# Minibinder design against an actinomycete flavin reductase

Target, flavin reductase from Actinomycetes: MASLDAPMIVVTASDGVRIAGCLVGFSGQSSIIPTRYVVYLSKINHTYRVARRSTHLMVHFLANDQLDLARHFGELTGDETAKFDGVRWKPGPDGSTPLLTECGTHMWGRIERRHHRDGDHGAFVLAPLSTRTARDFEPLRFHDVCNLDPGHPLHEK

Starting minibinder: NKSSSSKFKFDKSTFKNFKDQYEEEAKNEKLIKQFIKAIEEILKDIENDPDAKYNLAGMKLSPEELEAFLKQLKEYLKQ

In silico complex, binder last:
């Protein structure tokens, strides 16, 4: 599995009352027609709990020069005020789900289906509604992040 | 010959495919309005960053096509 090189993303959510966001390493396209994209959120993460009450998610594909943003969302668990005060963002098309304006490549999706298997992550299957891809986008990869301090599960350096 | 082109239209069959693939949006006024807002933000962003690429409802649309789709969605919302 170490040779697999998945893109690193930040998922943001809103349930109409609270906003949340976290670094995510497990995601991928799961259907071509219709297009579907799956993100996996850790069940102990606050963002998972907000996403369970949400109708949409914003998926931000981090660029290879955005390791600091990855650390920010990976290290500031449990304090959503500090997470969002430290970055530039605006409300997405639903008026509440945060769009990180520092991320030029992103996808706004409707949660089509949720799967809460026996594992430690819940799956959120998204129907993409709109996608922006920045010119010359080069994704931050799992291997760029997994070499951070092993005392923290993928997030600390 | 700029191909500013009156030749391309966002036609009824393309809109029908949107309704078939995005049934949740097509049957829900609130979701249609959110989709309209997304298109309006894309059109503004194109003016400021013409090099970014957009996919909307599974389609790569030119600004003219986005305007046509936007008009069709607004008209559809009134039905």
């Amino acid at each position: 599995m170490a040779s697999l090189d998945a893109p690193m993303i930040v998922v943001t959510a809103s349930d109409g009352v609270r906003i949340a966001g976290c670094l995510v390493g497990f995601s991928g396209q799961s259907s071509i027609i219709p297009t579907r994209y799956v993100v996996y959120l850790s069940k102990i993460n606050h963002t998972y709990r907000v996403a369970r009450r949400s109708t949409h998610l914003m998926v931000h594909f981090l660029a290879n020069d955005q390791l600091d943003l990855a650390r920010h969302f990976g290290e500031l668990t449990g304090d959503e005020t500090a997470k969002f005060d430290g970055v530039r963002w605006k409300p997405g098309p639903d008026g509440s789900t945060p769009l990180l304006t520092e991320c030029g490549t992103h996808m706004w999706g409707r949660i089509e289906r949720r799967h809460h298997r026996d594992g430690d992550h819940g799956a959120f299957v998204l129907a993409p509604l709109s996608t922006r891809t920045a010119r010359d986008f080069e994704p931050l990869r799992f291997h760029d992040v997994c070499n951070l301090d092993p005392g923290h599960p993928l997030h600390e350096k | 010959n700029k191909s500013s082109s009156s030749k391309f239209k966002f036609d009824k069959s393309t809109f029908k495919n949107f309704k078939d693939q995005y049934e949740e949006e097509a049957k829900n006024e609130k979701l249609i309005k959110q989709f309209i807002k997304a298109i309006e933000e894309i059109l503004k962003d194109i003016e400021n960053d013409p090099d970014a690429k957009y996919n909307l409802a599974g389609m790569k649309l030119s600004p003219e096509e986005l305007e046509a789709f936007l008009k069709q969605l607004k008209e559809y919302l009134k039905q």

All structures and outcomes here were computed, with binding inferred from predicted complexes rather than measured.

## The helix face and the strand edge

Trial 1 made the binder edits F35M, A38S, I42A and A57T, and ranked far lower than the starting design. Binder F35 had rested on target L129 and A38 on target P93 and W108, while A57 made a backbone hydrogen bond to L129. The variant could not be placed reliably, leaving the cause open.

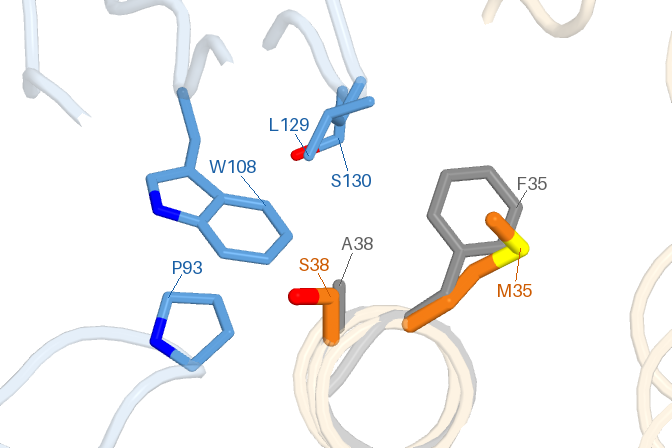
A38S and F35M overlaid on the earlier pose, with old side chains gray, new ones orange, and target P93, W108, L129 and S130 blue. In every panel, a dashed line is a polar contact in that particular model; some don't hold up in repeat predictions, and the text doesn't count them.

In trial 2, K53I and N55E made binding far less likely, by the model. Both strand positions kept their backbone hydrogen bonds to target T133 and T131. Elsewhere, binder E41 lost its salt bridge to target K90, and binder E25 came near the like-charged target E112. Intact strand pairing was evidently not enough.

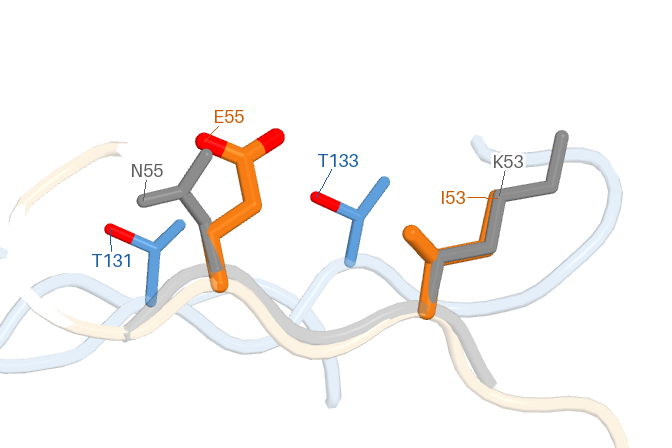
K53I and N55E beside target T131 and T133.

Trial 3 combined E25D, L31F, Q34D and L56E, and ranked lower. In a shifted pose, binder F31 gained packing on target R110, A127 and L129, and binder D34 bridged to R110. The shorter D25 traded R110 for target R36 and sat near target E112. These gains apparently did not offset the losses, which included binder Y22 leaving L129.

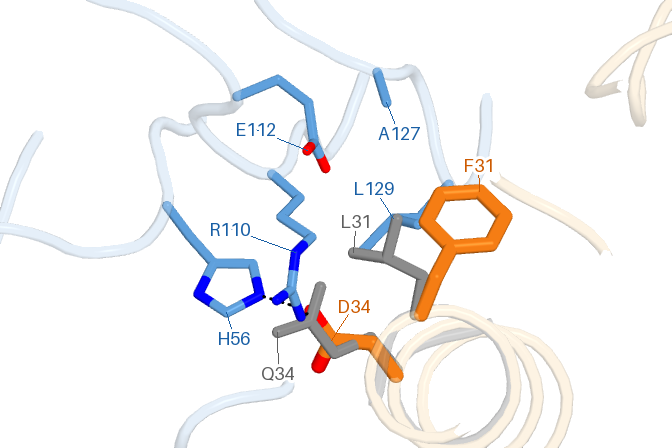
Q34D and L31F near target H56, R110 and L129, with the old binder overlaid on the new pose.

Trial 4, with Q34D, K37Q, E41D and N55E, ranked higher. As the pose shifted, binder residue 34 left target P93, D94 and W108 for a hydrogen bond to target H56 and a salt bridge to target R110, a natural partner for aspartate. Q37 stayed on P93, while D41 lacked the bridge to target K90. Q34D and N55E had both appeared in lower-ranked variants, so context seemed to matter. All four edits were carried forward in the new incumbent.

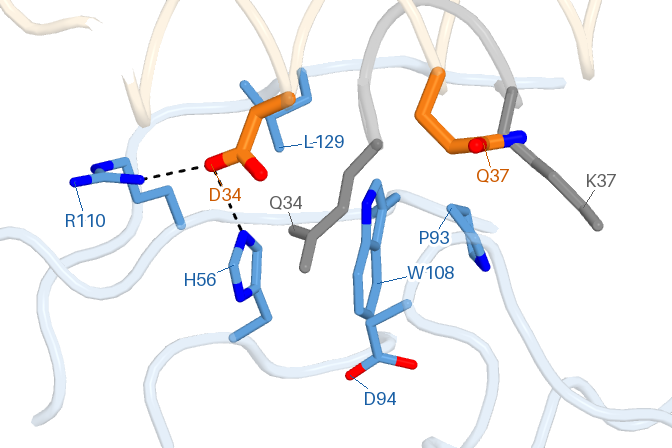
Q34D and K37Q among target H56, P93, D94, W108 and R110.

With L31F and E55T, trial 5 ranked higher than that incumbent, and both edits were kept. Binder F31 packed on target L129, where L31 had met target R110. T55 retained the backbone pairing with target T131 and added hydrogen bonding to it, plausibly because threonine favors strands and holds a hydroxyl close to the backbone. The pose moved again: binder Y22 regained L129, and binder E25 took back the R110 salt bridge from D34.

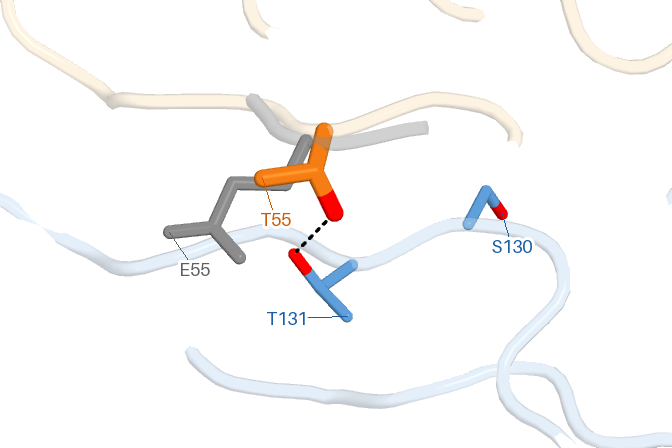
E55T beside target S130 and T131.

## The loop and strand flanking target L129

Trial 6 introduced Y22W, K30M, K53S and L56G, and was less likely to bind, by the model. The bulkier W22 lay on target P34, T35 and A127 instead of L129. Methionine could not replace the hydrogen bond from binder K30 to the backbone of target D94, and binder E25 lost target R110 as the pose shifted. Glycine may also have loosened the strand.

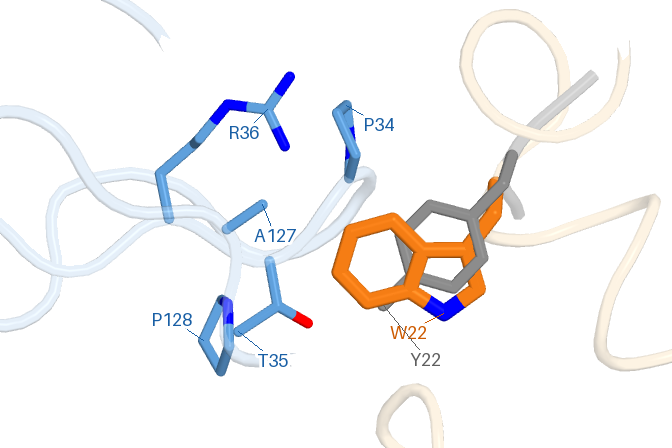
Y22W near target P34, T35 and A127, with the old binder overlaid on the new pose.

Y22F, E25L and T55E ranked far lower in trial 7. In an altered pose, binder F22 had no lasting contact, uncharged L25 gave up the salt bridge to target R110, and E55 kept only the backbone pairing with target T131. Interactions gained in trial 5 were thus undone together.

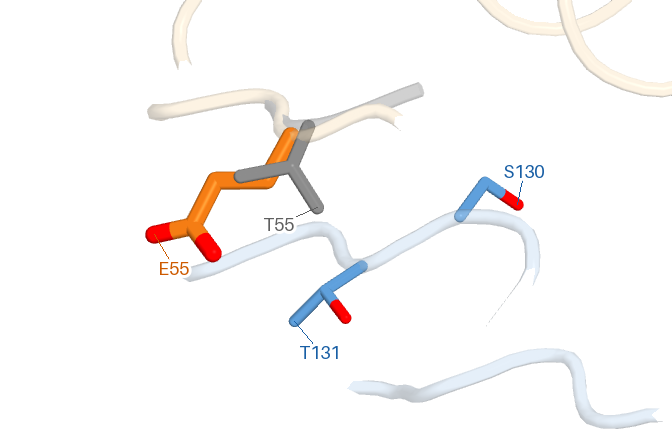
T55E next to target S130 and T131.

Trial 8 carried F35A, A52E, K53Y and A57V, and ranked far lower, with no dependable pose. Alanine removed the ring that had covered target L129. The other edits put larger side chains where the binder met target R132, T133 and L129, so lost packing and crowding were both possible causes.

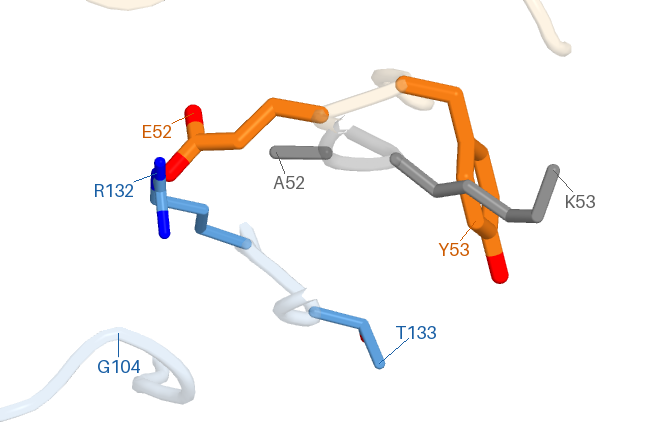
A52E and K53Y overlaid on the earlier pose, near target R132 and T133.

For trial 9, the edits F31L, Y54E and L56I left the design far less likely to bind, by the model. Binder L31 only grazed target L129, and I56 remained peripheral. E54 formed a salt bridge with target R132, where tyrosine had packed, but binder E25 lost its bridge to target R110. The new ion pair apparently could not compensate for this and the removal of two rings.

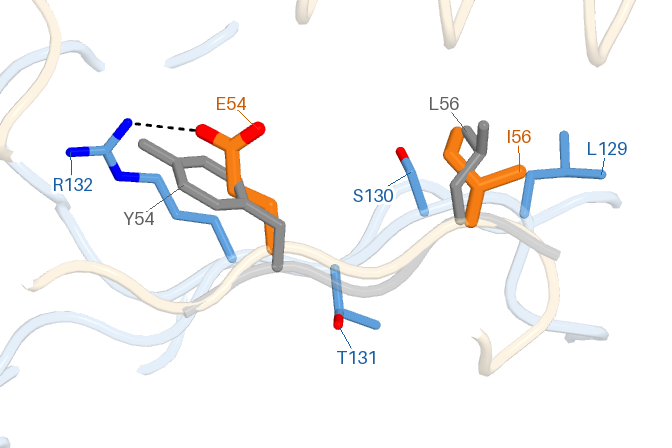
Y54E and L56I along target L129, S130, T131 and R132.

Trial 10 brought together Y22F, F35M and D51S. It ranked higher and became the incumbent. Binder F22 and M35 both stayed on target L129, and S51 still touched target R135, without the former salt bridge. No new contact explained the gain. Y22F and F35M had each been part of a much lower-ranked variant, showing how a combination can obscure a tolerated edit.

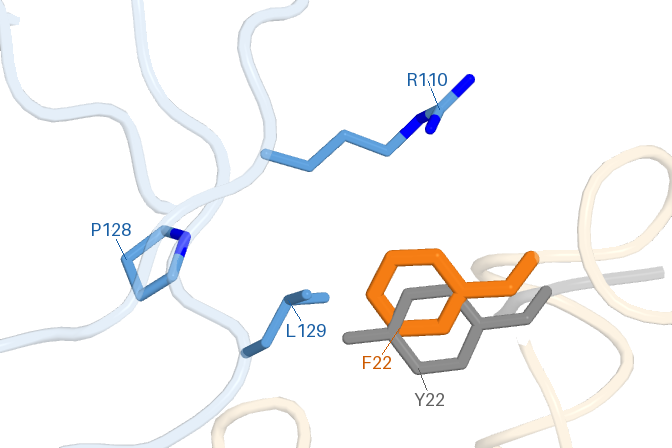
Y22F near target R110, P128 and L129.

## Around target R110 and R132

In trial 11, E25L and E75K ranked far lower. Binder L25 still lay against target R110 but could not form a salt bridge. Binder position 75 had no sustained contact before or after, so the lost bridge was the likelier cause, although the charge reversal could have acted indirectly. Removing the acid near target E112 evidently did not compensate.

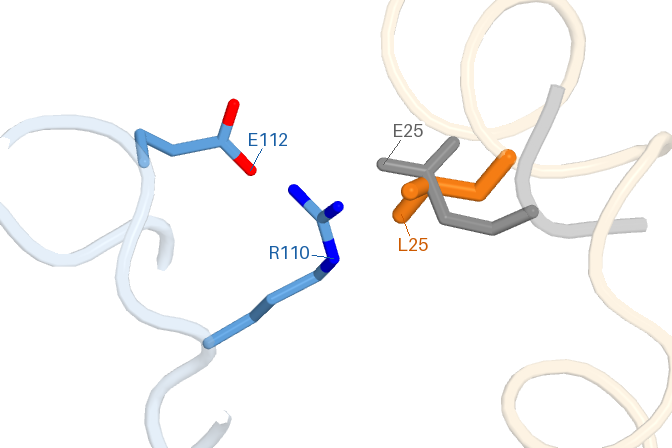
E25L beside target R110 and E112.

The model judged trial 12, with F22Y, D34H, K53L and L56N, far less likely to bind, and gave it no reliable placement. Histidine added bulk where binder D34 had fitted against target D94 and W108. Leucine replaced a lysine whose backbone paired with target T133. The four effects could not be separated.

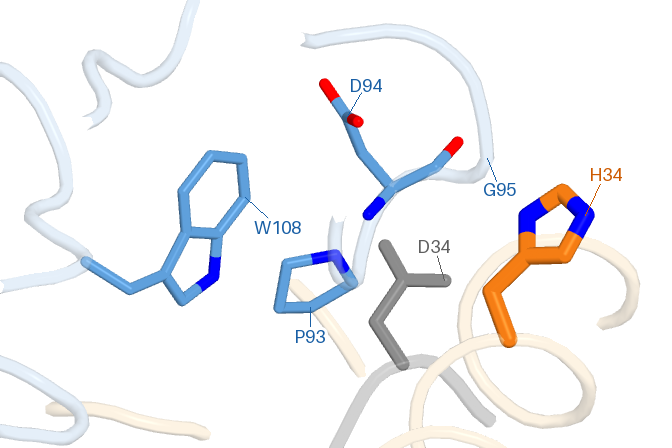
D34H near target P93, D94 and W108.

Trial 13 applied E25L, D45G and T55E, and ranked lower. The first two edits removed salt bridges to target R110 and R132, and the third gave up the extra hydrogen bonding to target T131. The pose shifted, taking binder F22 and F31 off target L129. Binder D34 picked up R110, which may have softened the loss.

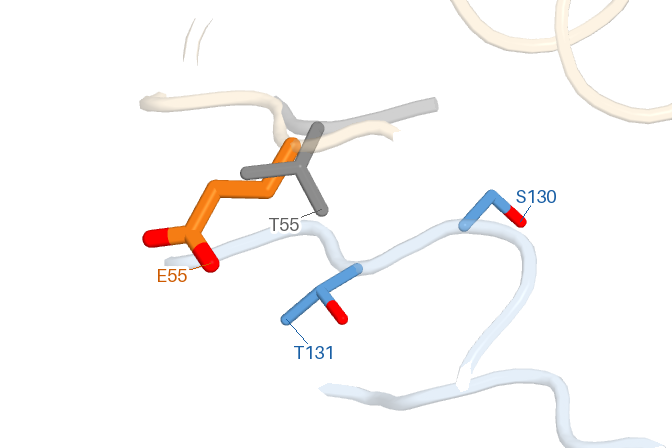
T55E alongside target S130 and T131.

F31R and A52V, in trial 14, ranked far lower. Binder V52 packed on target R132 as alanine had. R31 left target L129 and only brushed target T55 and H56, while binder D34 lost target W108. Replacing a hydrophobic ring with a charged side chain was the more plausible cause, in line with trial 9.

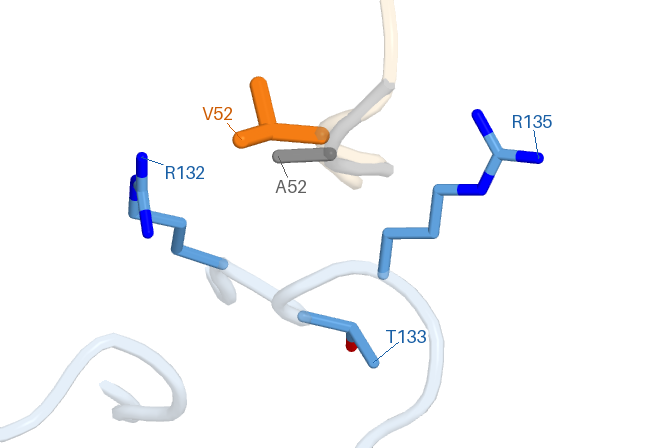
A52V beside target R132, T133 and R135.

## Contacts with target W108 and the paired strand

Trial 15 paired D34G with Y54F and was far less likely to bind, by the model. Binder F54 still packed on target R132, but G34 lost target D94 and W108. Binder K30 and A38 also lost their respective contacts with those residues. Glycine offers no side chain and tends to destabilize helices, which made it the stronger suspect.

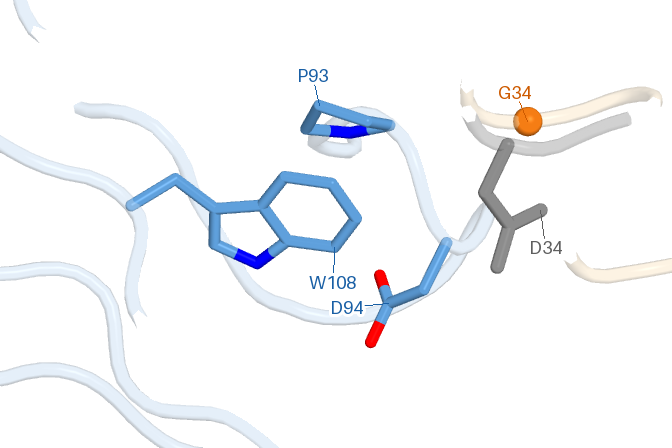
D34G near target P93, D94 and W108.

With Y54D and T55V, trial 16 ranked far lower and yielded no trustworthy pose. Aspartate, a poor strand former, replaced the ring on target R132. Valine kept threonine's branched shape but lacked its hydroxyl for bonding to target T131. Either could have weakened the pairing.

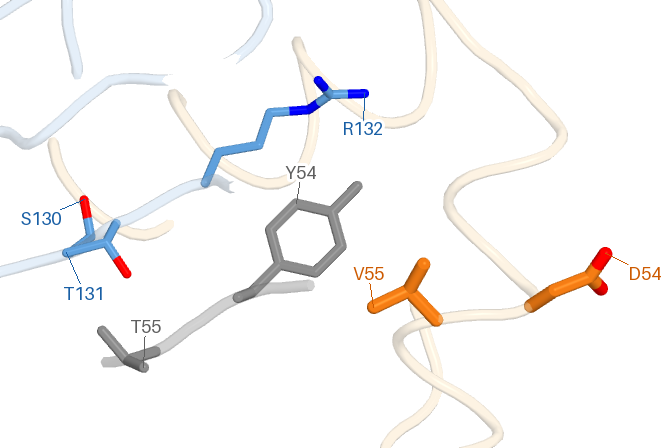
T55V and Y54D overlaid on the earlier pose, along target S130, T131 and R132.

Trial 17 made the edits Q37S, Y54Q and A57D, and ranked far lower. Its placement was also uncertain. The edits shortened the side chain on target P93, again removed the ring from target R132, and put a charge where the binder's backbone bonded to the hydrophobic target L129.

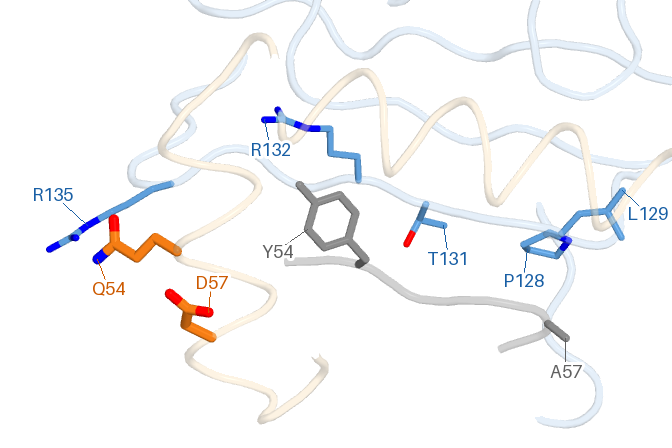
Y54Q and A57D overlaid on the earlier pose, near target P128, L129, T131 and R132.

In trial 18, F22M and D34A ranked lower. Binder M22 kept target L129, and A34 kept target D94 and W108, but binder K30 lost its hydrogen bond to the D94 backbone. That bond had also vanished with D34G, suggesting that the aspartate helped position the lysine.

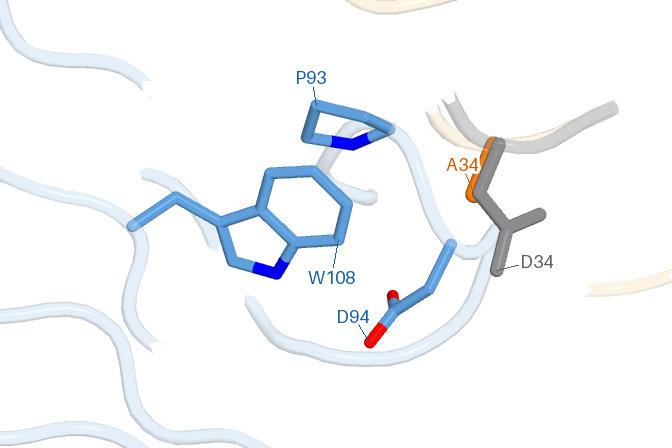
D34A beside target P93, D94 and W108.

## The interface as a whole

The best design came from trial 10. It ranked far higher than the start and had a confidently predicted interface, carrying Y22F, L31F, Q34D, F35M, K37Q, E41D, D51S and N55T.

Final minibinder: NKSSSSKFKFDKSTFKNFKDQFEEEAKNEKFIKDMIQAIEDILKDIENDPSAKYTLAGMKLSPEELEAFLKQLKEYLKQ

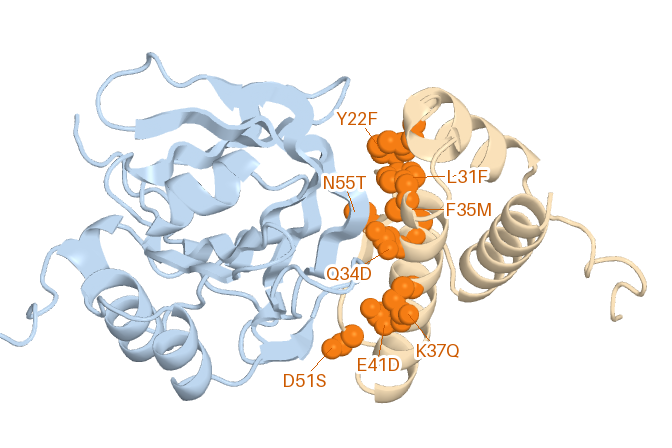
The final complex, with the target pale blue, the binder pale orange and side chains that differ from the start as orange spheres.

No edit was tested alone, so the preferences are inferred from combinations. The predictions favor a binder whose backbone at 53, 55 and 57 pairs with target T133, T131 and L129, with threonine at 55 adding hydrogen bonding. They favor hydrophobic cover of L129 by binder F22, F31 and M35. On the binder's helix, D34 and a small A38 fit against target W108, Q37 rests on target P93, and K30 reaches the backbone of target D94.

The favored design meets target R110 with a glutamate at 25, and target R132 with acids at 45 and 49 and a tyrosine at 54. Salt bridges to target K90 and R135 appeared dispensable. The predictions argue against leucine at 25, arginine at 31, glycine at 34 and non-aromatic polar residues at 54. Every variant that replaced binder K53 or A57 also ranked lower, so both are best retained, even though their bonds to the target run through the backbone.